On elongation factor 1-beta from a Candidatus Aenigmatarchaeota archaeon, the surface covered by this nanobody is largely made of β-strands, edged by loops and part of a helix. It combines hydrophobic patches with several acidic side chains.

The target sequence, possibly a single domain of the protein: MGQATVIVTYKITPEGLEVDIEKLKKALQKFKPQKLEIEPIAFGLNAIKMVKVLPEIEGEADKLAAEIEKLPGVQTVDIIEMTRGL

The starting nanobody: QVQLVESGGGSVQAGGSLRLSCAASGNTENILAIGWFRQAPGKEREGVAALFPRSDSTYYADSVKGRFTVSLDNAKNTVYLQMNSLKPEDTALYYCAAIVRFGGGYRPSLGVILYWGQGTQVTVSA

Folding the sequences together gives this model.
């Protein structure tokens, strides 16, 4: 009955240590993610893992990645996991 | 792919200086950060110093602040670690390491992973 969905996990890497990771995490809330988690990488750099449920529609996951890339301080956005939802 | 080759290790007396080099080659445009770890005998690897080329920010472990300086020569794709006022506690195997983006655009991708050089020994005698 309902819309087919996909569960997408993004890994968001900031430009460097000057990026306020908590401010970036707060900015990501506007996308209404299911989960945001700070994950250490190395050298004091942290990434954010963002889990978002999207309609299973071609291009939707990439469209969101492009919107995240526009946020100040974001260096890269990578889709590291995709699994089917309902 | 990214390859990292260290050089410049050696032996020096306490108070002395050494400069380590790490030449990066391959797809170096994918390097998000590059720097140095060290591992002393019987201890775990620890981050020492690193540079983030895009933002020009740097990282230093508290134990080396004010004594060590990381720098980058873009023309040679080479990162340097200038180590001054060396102490016996600085004795370790020093590894160049880089945070590298792997497979951007493909999904799922590996994302961002850490690459390692072979290590170069620094020995500081009292």

Residues are numbered sequentially along each chain, without an antibody numbering scheme. Of the binder's recognition loops, CDR1 lies by target Gln75 and Thr76, CDR2 meets the target loops containing Glu15 to Glu18 and Phe43, and CDR3 reaches across the strands to target Asp62. All structures and binding effects here come from computation and await testing at the bench. Each round makes replacements in the current lead, the best design so far.

Round 1 makes the replacement G35E at the end of CDR1, where the glycine grazes target Phe43. The variant is expected to be a much weaker binder, and no reliable bound arrangement emerges. Glycine has no side chain, so glutamate probably crowds the space beside the target's ring while bringing charge into nonpolar surroundings.

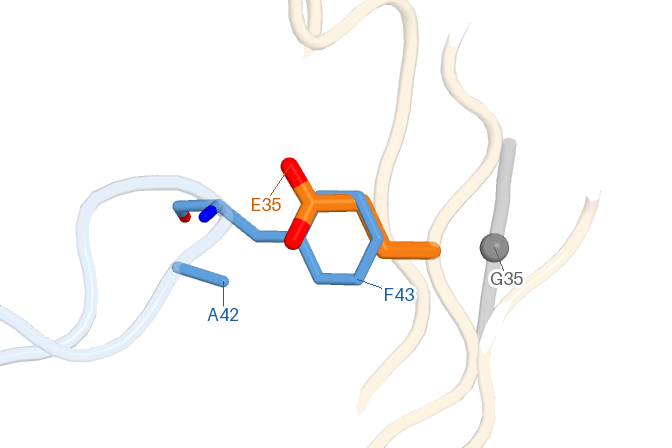
G35E is laid onto the earlier pose, with the old residue in gray, the new side chain in orange and target Ala42 and Phe43 in blue. Here and below, any dashes link polar atoms that lie close in one sampled model; the description keeps to bonds found in a majority of the models.

Round 2 tries F52N/Y59D in CDR2. Binder Phe52 rests against target Gly16, Leu17, Phe43 and Leu45, and binder Tyr59 against target Leu17, Phe43 and Gly44. The calculation strongly disfavors the pair and cannot place the binder with confidence. Small polar groups are presumably poor substitutes for rings covering a hydrophobic patch, though the two effects cannot be separated.

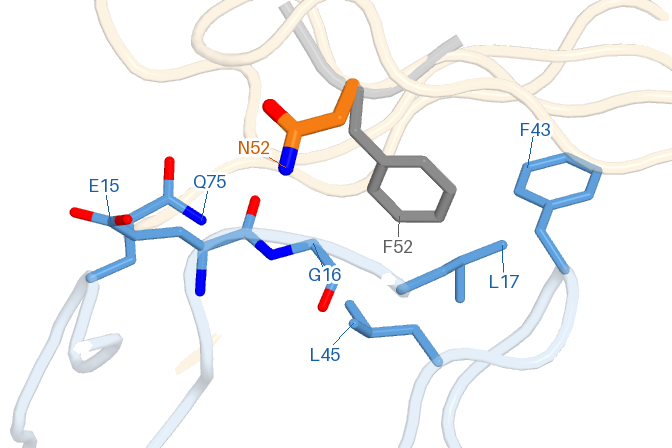
F52N is overlaid on the earlier pose near target Gly16, Leu17, Phe43 and Leu45.

In round 3, F52A alone removes the ring lying between target Leu17 and Phe43. This is expected to hurt severely, and the binding geometry is again uncertain. Since alanine adds no polarity, the loss of nonpolar bulk appears sufficient to undermine the interface.

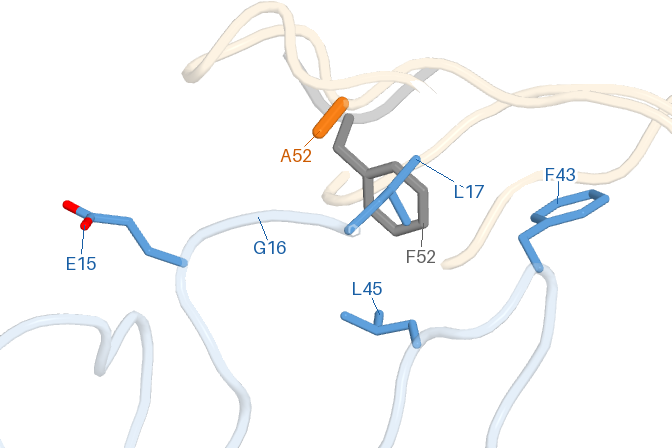
F52A is shown with target Glu15, Gly16, Leu17, Phe43 and Leu45.

Round 4 moves to CDR3 with P108F/V112Y, where the proline contacts target Ile80 and the valine target Ile41. Affinity is expected to fall sharply. There is no trustworthy pose to inspect, but one or both aromatic rings may be too large to fit against the strands.

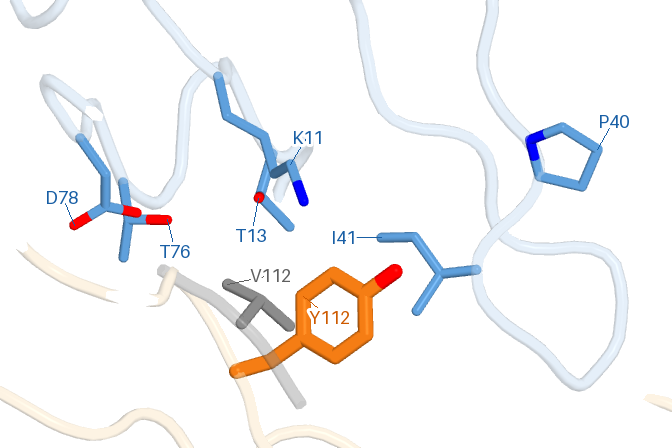
V112Y is shown among target Lys11, Thr13, Ile41 and Asp78.

Round 5 combines R101P/P108I. Binder Arg101 lies against target Thr76 and Asp78, forms a salt bridge with the latter and hydrogen-bonds to the backbone of target Val77; binder Pro108 meets target Ile80. The modelled interface deteriorates greatly. The new proline retains only target Thr76, the isoleucine finds no stable partner, and binder Ser109 loses its backbone hydrogen bond to target Ile79. Adding one proline and removing another plausibly reshapes CDR3.

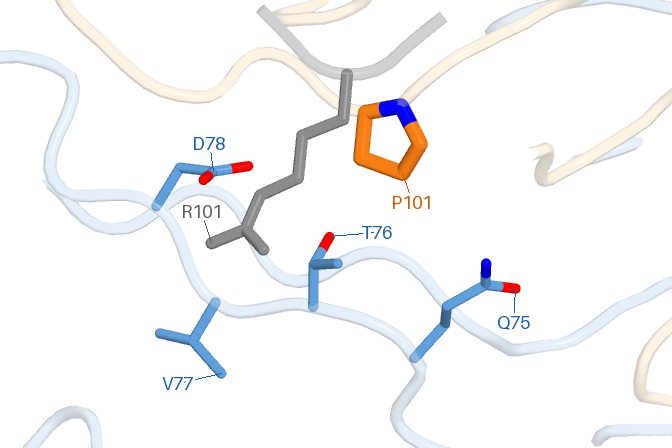
R101P is shown beside target Gln75, Thr76, Val77 and Asp78.

Round 6, still working from the starting design, introduces Y106L at a CDR3 position without persistent target contact. The replacement is expected to enhance affinity, and the variant becomes the current lead. Leucine makes no lasting contact either. Binder Arg101 gains contact with target Gln75 but loses its bonds to target Val77 and Asp78, and the backbone bond from binder Ser109 to target Ile79 disappears. These changes do not explain the gain.

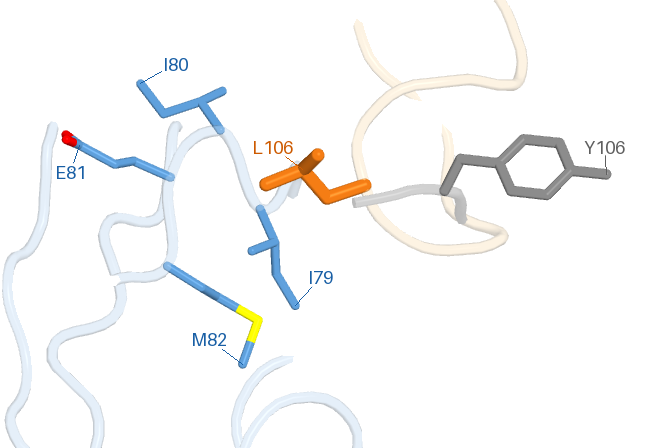
Y106L is shown with target Ile79, Ile80, Glu81 and Met82.

Round 7 applies S109D to a serine that now only brushes target Asp78 and Ile79. The calculation heavily disfavors it. The binder shifts on the target, the aspartate holds no steady contact, and binder Ile99 and Val112 part from target Leu45 and Thr13, respectively. Repulsion from target Asp78 is a likely cause, although binder Arg101 regains its salt bridge to that residue.

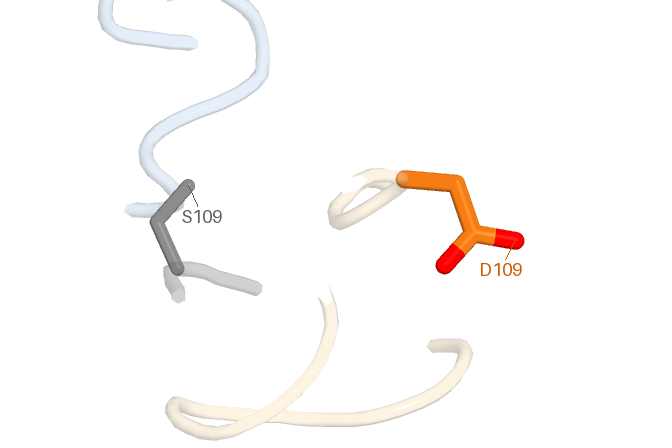
S109D is shown with the old binder laid onto the new pose.

Round 8 tests G35T at the glycine bordering target Phe43. A far weaker binder is expected, with no dependable pose. Threonine is uncharged and modest in size, which suggests that lack of room is the difficulty it shares with glutamate.

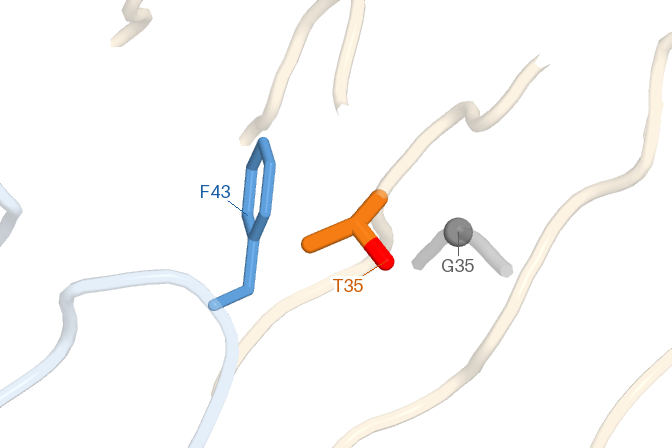
G35T is shown next to target Phe43.

Round 9 places two prolines in CDR3 through L110P/V112P. In the current lead, the leucine skims target Thr76, Val77 and Asp78, while the valine sits against target Thr13. The modelled interface improves, and both replacements are carried forward. Binder Pro110 lightly touches target Ile80, binder Pro112 meets target Lys11, and binder Ser55 gains a hydrogen bond to the backbone of target Glu15. Proline restricts backbone motion and may hold the loop in a suitable shape, but neither replacement can be credited alone.

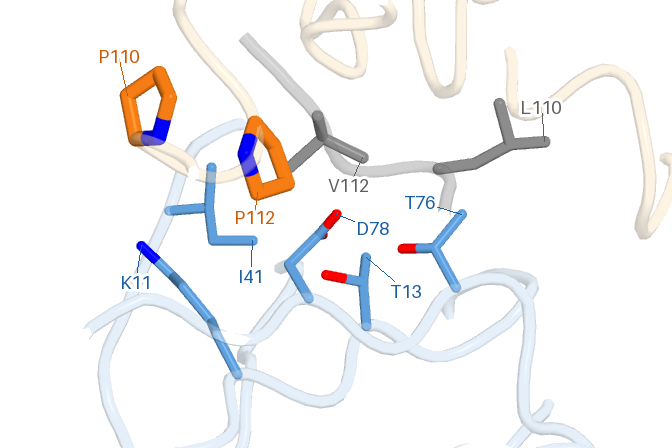
L110P/V112P is shown with target Lys11, Thr13, Ile41, Thr76 and Asp78.

Round 10 makes L32I in CDR1, where the leucine contacts target Thr13, Gln75 and Thr76. This is expected to help, and it joins the current lead. Isoleucine keeps only target Gln75, and binder Ser55 releases target Glu15. However, binder Ser109 now hydrogen-bonds to target Asp78, and binder Pro112 reaches target Thr13. Moving the side chain's branch toward the backbone may give CDR3 room to settle.

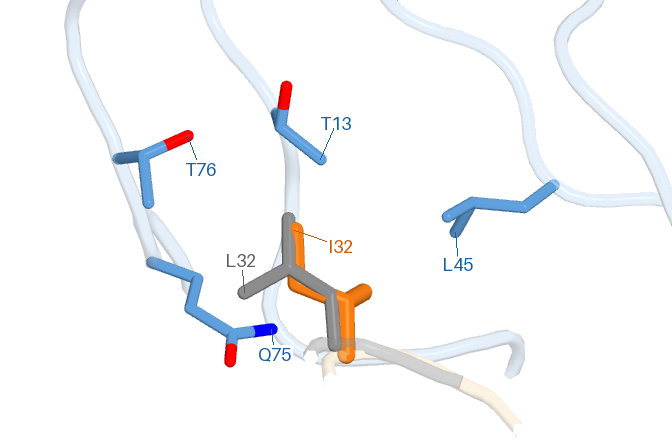
L32I is shown with target Thr13, Leu45, Gln75 and Thr76.

In round 11, N30L replaces a CDR1 asparagine that has no regular partner on the target. Predicted binding is essentially unchanged, and the replacement is not kept. Leucine also stays unengaged, so the position probably lies outside the working interface.

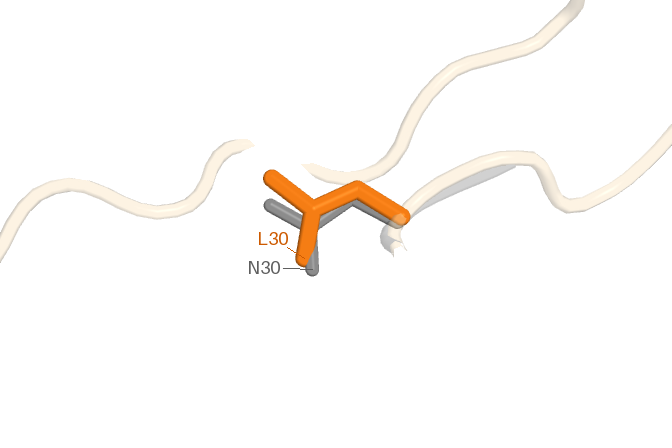
N30L is shown in close-up.

Round 12 tries R107K in CDR3, where the arginine forms a salt bridge with target Asp62 and lies along target Ile79 and Met82. The calculation has no clear preference, so arginine stays. Lysine preserves the bridge and the Ile79 contact but loses Met82, suggesting that a positive charge on a long side chain is enough here.

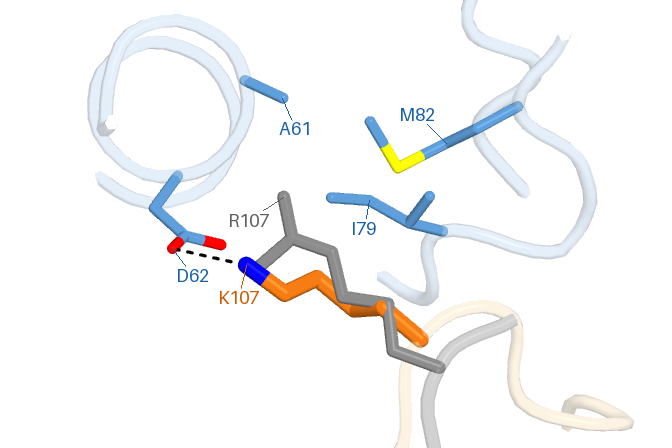
R107K is shown with target Ala61, Asp62, Ile79 and Met82.

Round 13 pairs G35W/Y59F, changing the glycine beside target Phe43 and the tyrosine covering target Leu17, Phe43 and Gly44. Together they are expected to reduce affinity greatly. Tryptophan reaches Leu17 and Phe43, but the new phenylalanine retains only Leu17. Binder Phe37 and Ala50 lose target Ala42 and Phe43, respectively, and the salt bridge from binder Arg54 to target Glu15 breaks. The bulky indole may wedge the surfaces apart, consistent with the other replacements of this glycine, though loss of the tyrosine hydroxyl could contribute.

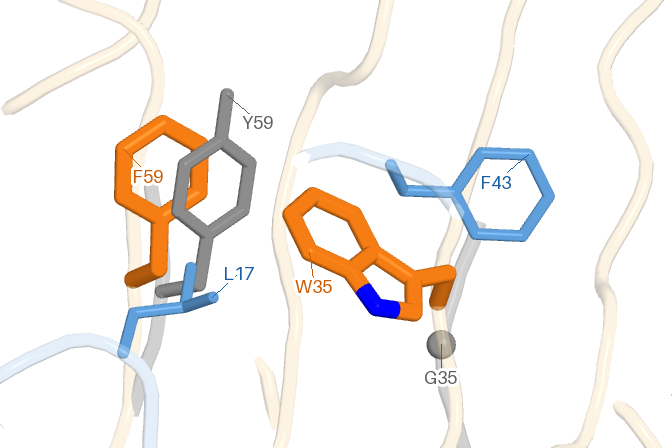
G35W/Y59F is shown near target Leu17 and Phe43, with the old binder laid onto the new pose.

Round 14 uses L106Y to restore the original tyrosine where leucine has no sustained target contact. The modelled interface is about as good as before, and the current lead keeps leucine. Tyrosine likewise finds no partner. The earlier advantage of leucine may therefore depend on the surrounding sequence, which has since changed.

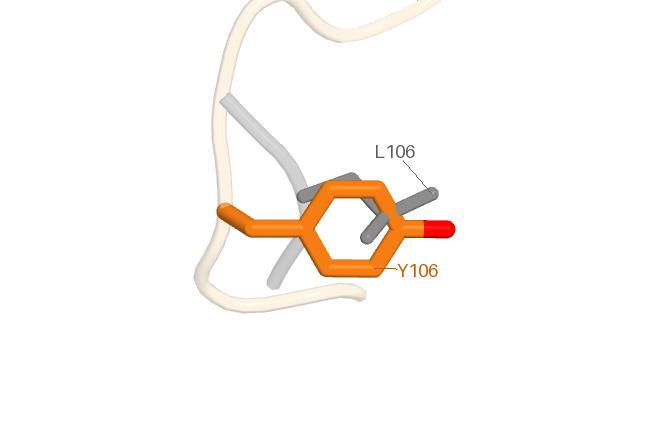
L106Y is shown in close-up.

Round 15 makes F52V, replacing the ring that spans target Gly16, Leu17, Phe43 and Leu45. The result is strongly disfavored by the calculation. Valine merely grazes target Glu15, Gly16 and Gln75, and binder Ser55 loses its hydrogen bond to target Glu18. As with alanine, hydrophobic character seems insufficient without the reach and broad face of the ring.

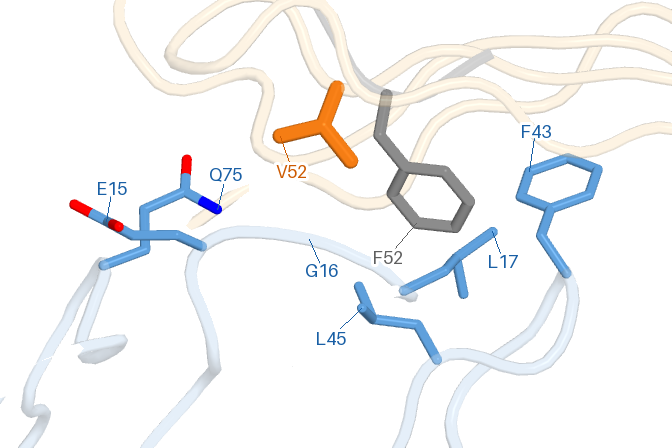
F52V is shown with target Glu15, Gly16, Leu17, Phe43, Leu45 and Gln75.

Round 16 introduces S57W in CDR2, where the serine hydrogen-bonds to target Glu18 and the backbone of target Leu17. The variant is expected to be a weaker binder. Tryptophan lies against both residues but makes neither bond, and the added packing apparently fails to compensate.

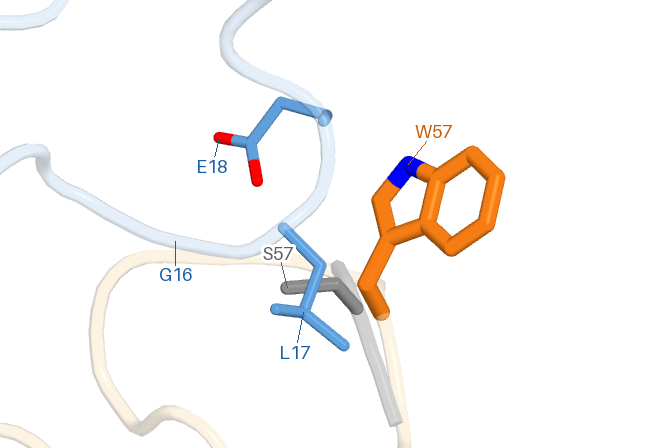
S57W is shown beside target Gly16, Leu17 and Glu18.

The best design overall is the lead from round 10, carrying L32I/Y106L/L110P/V112P. Its interface is modelled with confidence, and it is expected to be a much stronger binder than the starting nanobody.

Its sequence: QVQLVESGGGSVQAGGSLRLSCAASGNTENIIAIGWFRQAPGKEREGVAALFPRSDSTYYADSVKGRFTVSLDNAKNTVYLQMNSLKPEDTALYYCAAIVRFGGGLRPSPGPILYWGQGTQVTVSA

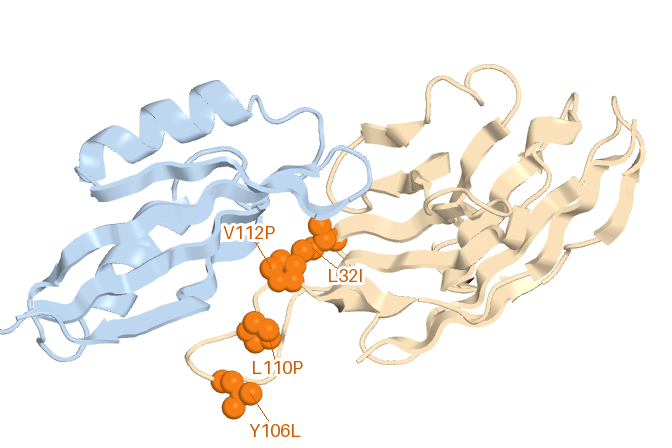
The whole final complex shows the target in pale blue and the binder in pale orange, with side chains that differ from the start as orange spheres.

Against this target, the predictions favor a close nonpolar fit around target Phe43, supplied by binder Phe37, Ala50, Phe52, Tyr59 and Ile99. The clearest preferences are for a large ring at binder position 52 and glycine at 35. Around this core, they favor polar partners for the target's acids: binder Arg54 for Glu15, the small hydroxyl side chains of binder Ser55 and Ser57 for Glu18, binder Ser109 for Asp78, and arginine or lysine at binder position 107 for Asp62.

Over the strands, the favored binder has isoleucine at 32 and prolines together at 110 and 112, while retaining Arg101 and Pro108, which are tested only in paired replacements. Positions 30 and 106 tolerate the alternatives tried in the final design. The calculations argue against filling the space at binder position 35, shrinking 52, trading the hydrogen bonds at 57 for bulk, placing aromatic rings at both 108 and 112, or setting a negative charge at 109 beside target Asp78.